Mutating a minibinder against an anti-anti-sigma factor

The target is an anti-anti-sigma factor from Cellulomonas marina.

Target sequence: MLCGMADSTPVPAAVSTAHGRVEVEPQDDGVVVRLAGDVDLLLAPHVREVVRAVEGARVQEIDVTDVTFVDSAGMALLIQVWVAGGRRRVPLRGAGDQVLELVAMMSLGELFDVWDGPRGGHATA

Starting binder: SRIERRLRRVPDELDDEDLAYAGTLLVAWEHGGARDPEAYDPDSPAWREYARRAERLVREVRAA

The two are predicted to dock like this:
Amino acid sequence: MLCGMADSTPVPAAVSTAHGRVEVEPQDDGVVVRLAGDVDLLLAPHVREVVRAVEGARVQEIDVTDVTFVDSAGMALLIQVWVAGGRRRVPLRGAGDQVLELVAMMSLGELFDVWDGPRGGHATA
Amino acid sequence: SRIERRLRRVPDELDDEDLAYAGTLLVAWEHGGARDPEAYDPDSPAWREYARRAERLVREVRAA
């Protein structure tokens, strides 16, 4: 991954654990938040750092392509990202069945766009 | 409680502050999920109430 985040990046990649990872990638006019693996309570301290890093910035998307597990704590963490990013509806890129089910079941469509935004629009049937 | 049981399963590598933050998220979610997303604003009265409850739960978890 990024060489620039080897030791003192603003928002480092999550630690290599059996659970999950979170990282923030700066863009010209915002950020991309990337999640992978298990998105649960163990990510809370790293997501808190992410929330601080995105405060006042536009969250262009949250990439969940590599998420293998997510629960209600993981979804609550995403709501915190939504607040920090200015309460704009946020594209979820690469949402798998678990994320899609949670978004639908918990009525999160007002907060997150599960069409993967500009990259994932209507590309899949 | 379900929240207390979830917090007990977290490895001890999280300090009390991080565990309280995690607990606050769980309290907020159990209370209303995404129905009031403004409750997740750290400056909101709702978040402060959830945080106080989470701090109590962390003390109970650590005491056991």

Every structure and binding outcome here is a computer prediction, and none has been measured.

Trial 1. We begin with L7F and A34V in the binder. L7 grazes the target's L41, and loop residue A34 rests against its L108. The pair is expected to hurt binding. V34 reaches the target's M106 too, but F7 finds no stable contact and the binder's L25 loses the target's A76. The extra bulk may disturb the fit, so we keep the starting design as the reference, our best so far.

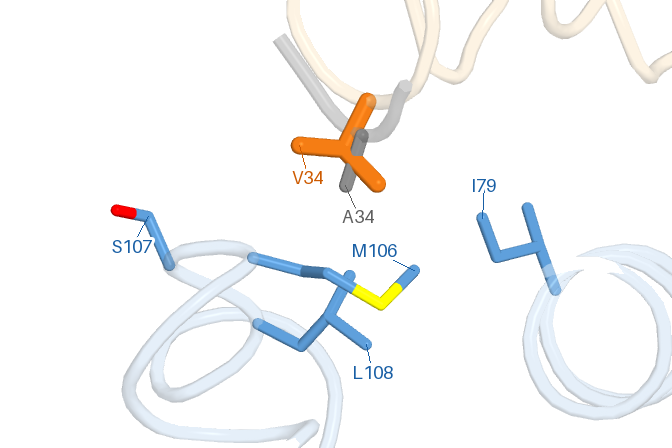
A34V near the target's M106 and L108, with the old side chain gray, the new one orange and target residues blue. Only one of the repeated predictions is pictured each time, with dashes for its possible hydrogen bonds; the text goes by what most predictions agree on, which may be fewer bonds.

Trial 2. Next come D18F, Y21R, A22L and P37D. On the target, D18 meets P45 and forms a salt bridge with R48; Y21 lies against A44, R48 and Q80, hydrogen-bonding to Q80; A22 skims L41 and A44; and P37 touches W82 and L111. The modelled interaction gets much weaker, with no reliable bound structure. Removing R48's acidic partner while placing another positive charge nearby is one plausible cause.

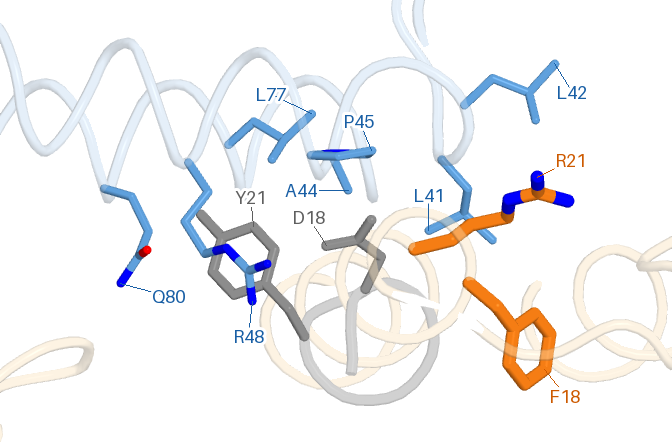
Y21R and D18F, overlaid on the reference pose, near the target's P45, R48 and Q80.

Trial 3. Now take V10Y, A28F, W29G and W47F. V10 contacts the target's L41, A28 has no regular partner, W29 covers the target's S72, M75, A76, I79 and M106, and W47 meets its Q80. This is expected to be a far weaker binder, and its placement becomes uncertain. Glycine removes a broad contact and may loosen the second helix, though any of the four could contribute.

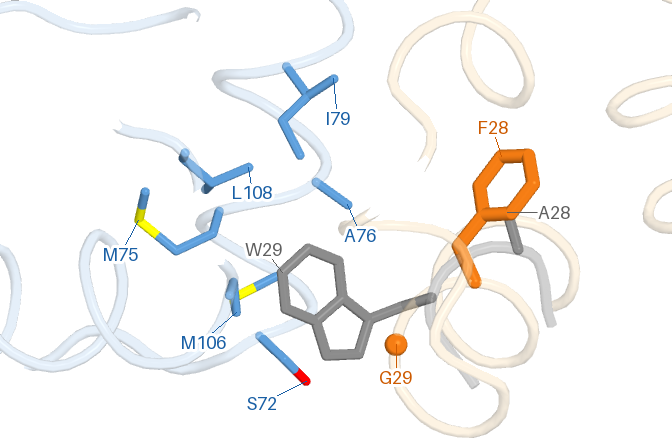
W29G and A28F near the target's M75, A76, I79 and M106.

Trial 4. Here we combine D18F, Y21D, P37V and D41S. D18 and Y21 flank the target's R48, P37 sits against its W82 and L111, and D41 touches its V83 and pairs with its R87. The combination is predicted to weaken binding greatly, leaving no dependable pose. Giving up salt bridges and an aromatic ring together probably costs too much.

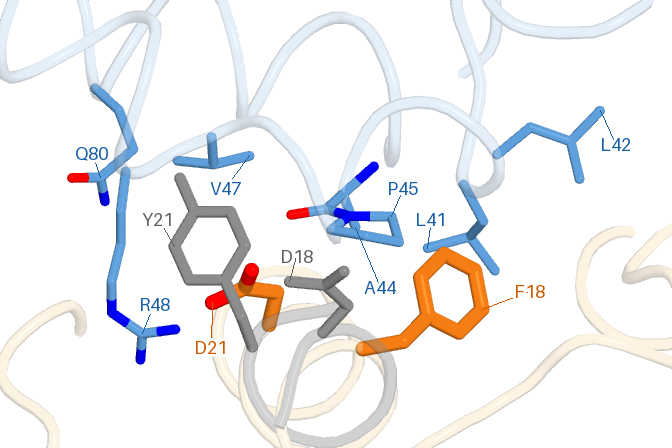
Y21D and D18F near the target's A44, R48 and Q80.

Trial 5. We try L25I and Y40K. L25 nestles among the target's A76, L77 and Q80, while Y40 contacts its A76 and I79 and makes a backbone hydrogen bond with Q80. The modelled interaction gets weaker. I25 keeps its partners, but K40 merely brushes the target's V83 and R87, and the binder's Y21 loses its hydrogen bond. A charged lysine seems a poor substitute for a ring on this nonpolar patch.

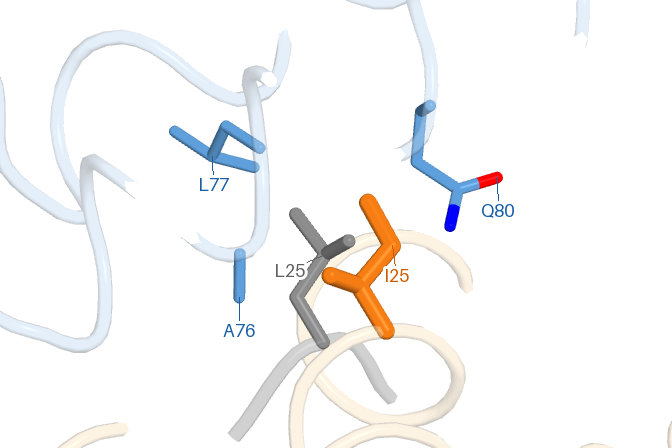
L25I beside the target's A76, L77 and Q80.

Trial 6. A20V changes a second-helix residue with no regular target contact. It is expected to help. Valine makes no such contact either, and the binder's V10 loses the target's L41, so the contacts don't explain the gain. This becomes the reference.

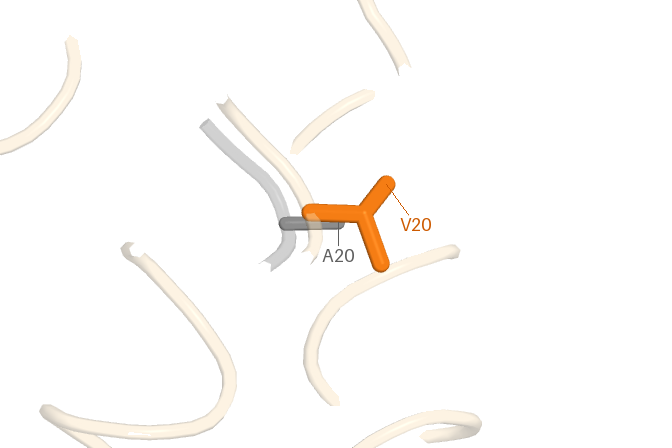
A20V, with no target residue close enough to draw.

Trial 7. E17D and E38D shorten acidic side chains that lie against the target's R48 and R87, respectively, forming salt bridges. Predicted binding stays about the same. D38 keeps its bridge, while D17 hardly reaches R48, suggesting that the bridge from position 17 is dispensable. The reference stands.

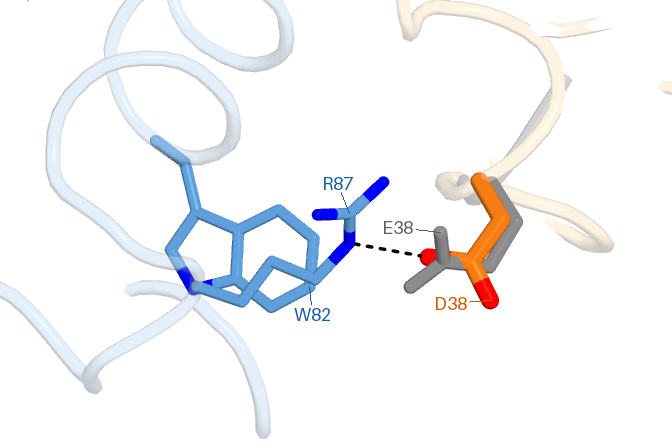
E38D near the target's W82 and R87.

Trial 8. Consider P11R, D18E, Y21R and L26F. P11 touches the target's L42, D18 and Y21 engage its R48 and nearby residues, and L26 contacts its L41. These mutations are expected to hurt badly, and no convincing complex emerges. Position 18 stays acidic this time, so suspicion shifts toward Y21R, without clearing the others.

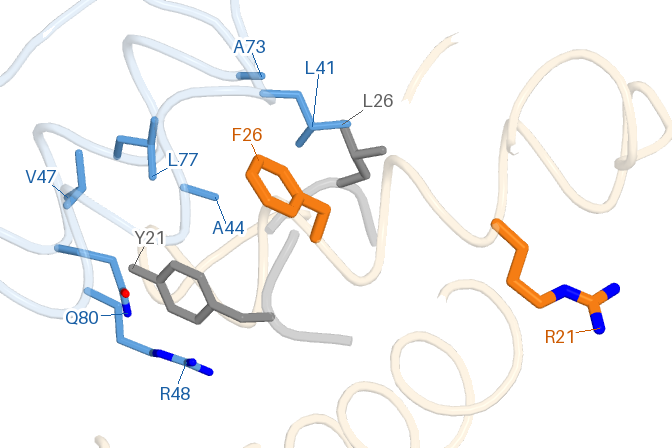
Y21R and L26F, overlaid on the reference pose, near the target's L41, R48 and Q80.

Trial 9. We turn to E38Y and Y40F in the binder's long loop. E38 pairs with the target's R87, and Y40 lies on its A76, I79 and Q80. The variant is expected to be a much weaker binder. F40 keeps most of tyrosine's contacts. Y38 touches the target's W82 and R87 but cannot form a salt bridge, and the binder's A34 and P37 lose L108 and W82. The lost charge and a disturbed loop are likely reasons.

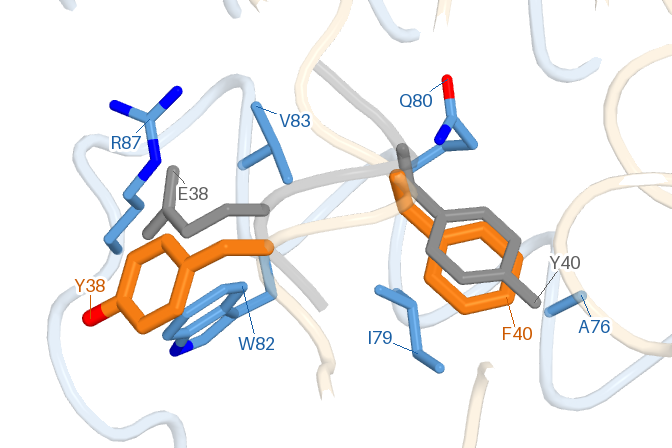
Y40F and E38Y near the target's I79, W82 and R87.

Trial 10. L25I now comes with W29A. L25 touches the target's A76, L77 and Q80, and W29 spans its S72, M75, A76 and M106. The modelled interaction is essentially unchanged, and we keep the reference. I25 retains its contacts, while A29 just grazes A76. Apparently the tryptophan contributes less than its size suggests, and Y40K looks the likelier culprit in trial 5.

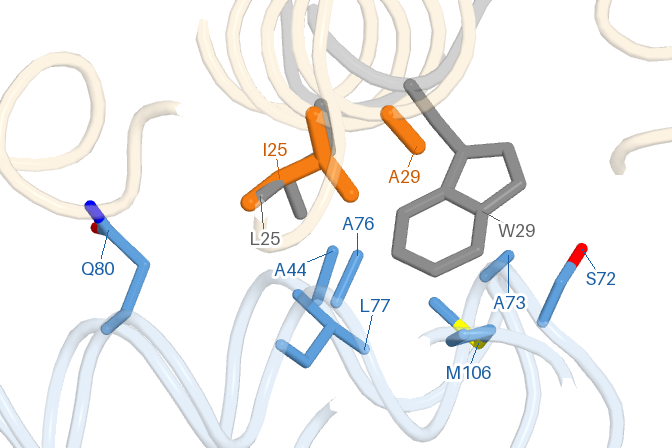
L25I and W29A near the target's S72, A76, L77 and Q80.

Trial 11. E17D, on its own, shortens the glutamate paired with the target's R48. It is expected to make little difference, so the reference stays. A backbone hydrogen bond with R48 replaces the salt bridge, which again appears optional.

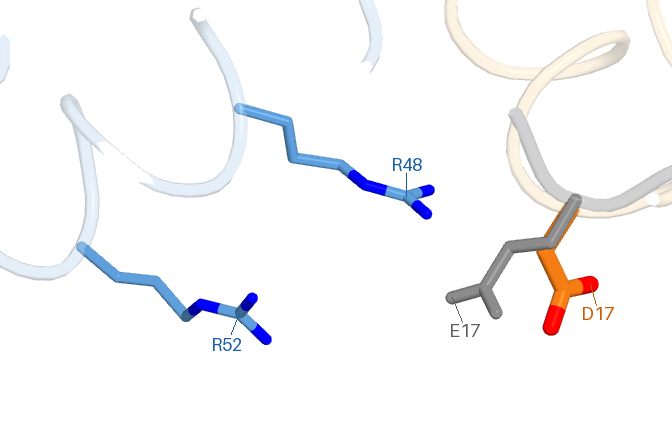
E17D near the target's R48 and R52.

Trial 12. This set is E17D, Y21R, L25Y and E38G. E17 and E38 pair with the target's R48 and R87, while Y21 and L25 both contact its Q80 and surrounding residues. It is predicted to weaken binding sharply, with no trustworthy pose. Every replacement of Y21 has ended this way, which suggests it is an anchor, although it has never changed alone.

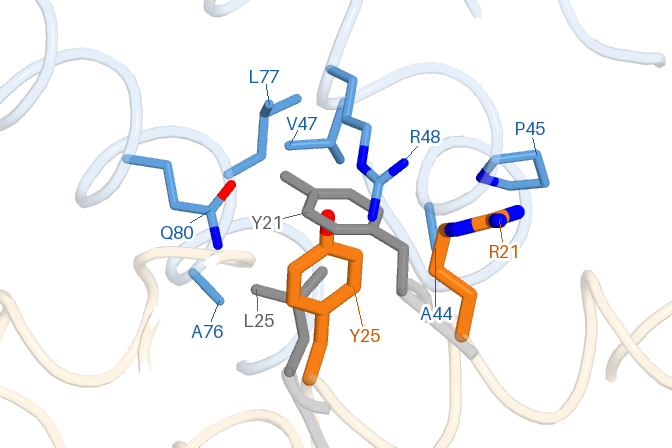
Y21R and L25Y near the target's R48, L77 and Q80.

Trial 13. L7E alters a first-helix leucine that only skims the target's L41. The modelled interaction gets far weaker, and the binder has no clear placement. So small a contact hardly explains this. Perhaps leucine supports the binder's own fold, or a charge is unwelcome beside L41.

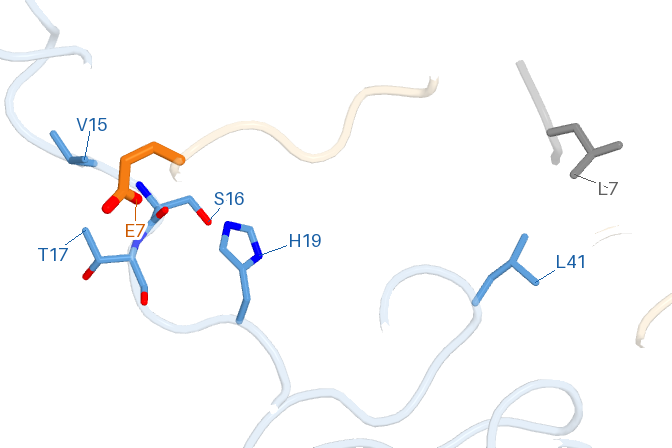
L7E, overlaid on the reference pose, near the target's T17, H19 and L41.

Trial 14. We pair W29L with E38D. W29 covers the target's S72, M75, A76 and M106, and E38 bridges to its R87. This is expected to be a stronger binder, and it becomes the reference. L29 settles against the target's S72, A73 and A76, and D38 keeps the bridge. The binder's A34 gains M106, and its D41 lies closer against R87. Smaller side chains may let the loop seat better, though neither mutation is tested alone.

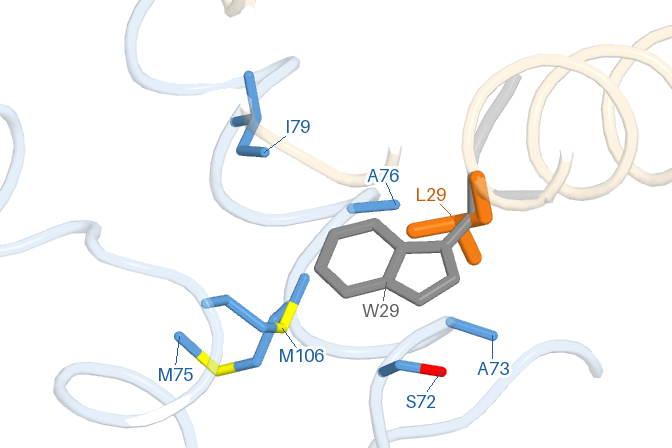
W29L near the target's S72, A73, A76 and M106.

Trial 15. Next are E17D, D18G, L29F and D38E. On the target, E17 bridges to R48 and R52, D18 meets P45 and R48, L29 touches S72, A73 and A76, and D38 pairs with R87. Together they are expected to hurt considerably. D17 and E38 still bridge to R48 and R87, but G18 almost loses contact, and F29 trades A73 and A76 for M106. Glycine is a natural suspect, since it removes a side chain and tends to destabilize helices.

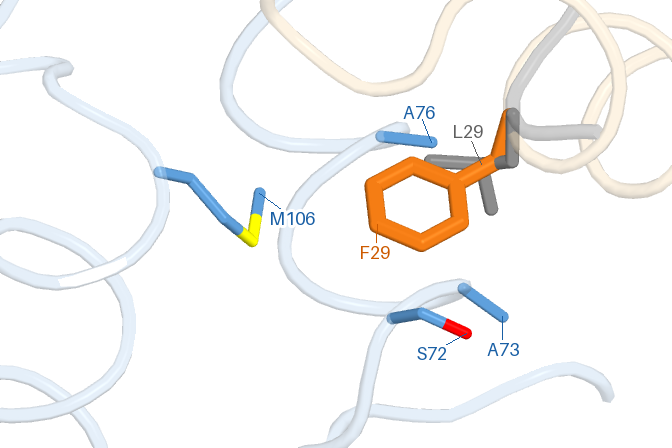
L29F near the target's S72, A73, A76 and M106.

Trial 16. R6F replaces the first-helix arginine that forms a salt bridge with the target's D71. It is predicted to weaken binding substantially. F6 lands on the target's L41, L42 and P45, and neighboring contacts rearrange, with the binder's N-terminal helix finding new partners and its D18 losing P45. The salt bridge may hold that helix in position, a job that added hydrophobic contact apparently cannot do.

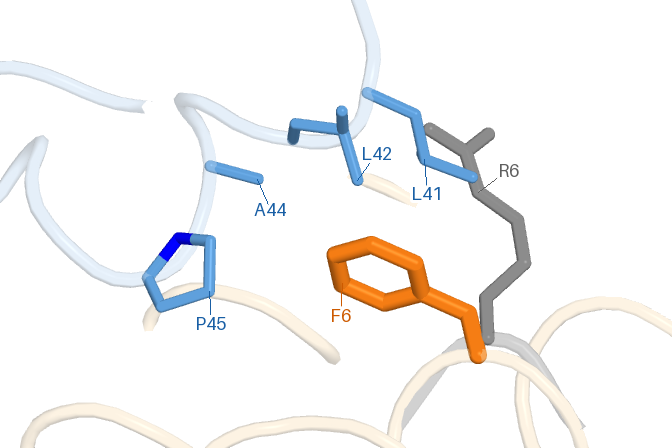
R6F near the target's L41, L42 and P45, with the old binder overlaid on the new pose.

Trial 17. We make P11S, E17D, D18N and Y40F. On the target, P11 brushes L42, E17 pairs with R48 and R52, D18 engages P45 and R48, and Y40 contacts A76, I79 and Q80. The modelled interaction gets stronger, and we carry all four forward. D17 bridges to R48, N18 hydrogen-bonds to it while still touching P45, and F40 keeps tyrosine's contacts. S11 has no steady partner, but the binder's V10 and E13 gain L41 and L42. Removing proline may relax the first helix, though the credit cannot be divided.

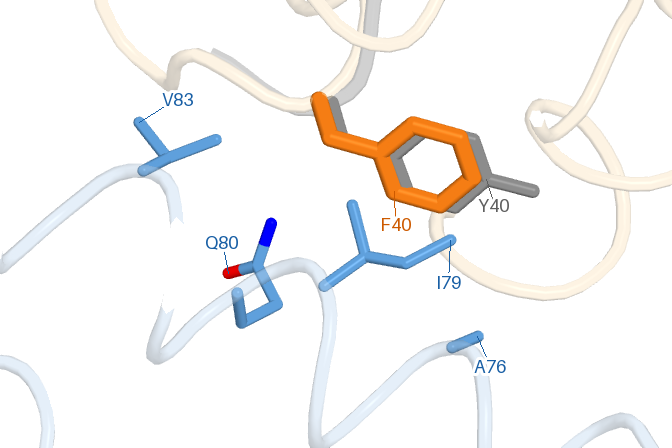
Y40F near the target's A76, I79 and Q80.

That last design is the best overall. It carries P11S, E17D, D18N, A20V, W29L, E38D and Y40F, has a confidently modelled interface, and is expected to be a far stronger binder than the starting design.

Final binder: SRIERRLRRVSDELDDDNLVYAGTLLVALEHGGARDPDAFDPDSPAWREYARRAERLVREVRAA

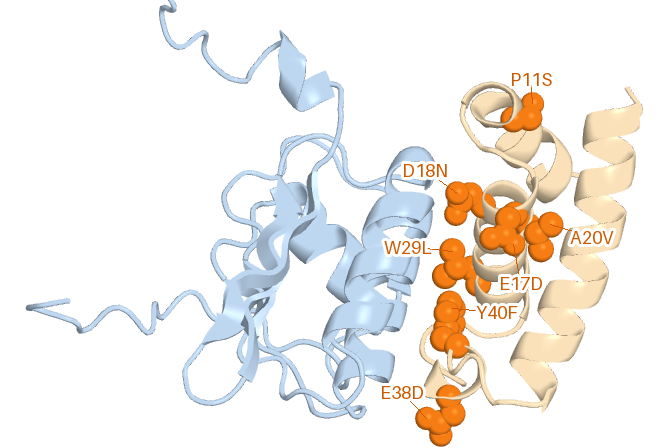
The final complex, with the target pale blue, the binder pale orange and the mutated side chains as orange spheres.

So what does this target want? The predictions favor a nonpolar center on the binder: Y21 against the target's A44, R48 and Q80, leucine or isoleucine at 25 against A76 and L77, and an aromatic ring at 40 against A76 and I79, with no need for a hydroxyl. Leucine appears sufficient at 29. The binder's V10, A22 and L26 cover the target's L41, and its P37 meets W82 and L111.

Around that center, they favor partners for the target's charges: R6 for D71, acids at 38 and 41 for R87, and for R48 an acid at 17 with aspartate or asparagine at 18. They also favor V20 and keeping L7, despite little or no target contact.

They argue against a charge at 7, 21 or 40, glycine in the second helix, and aromatic rings in place of the salt bridges at 6, 18 or 38. Only L7E and R6F establish these warnings individually, as the rest come from combined mutations.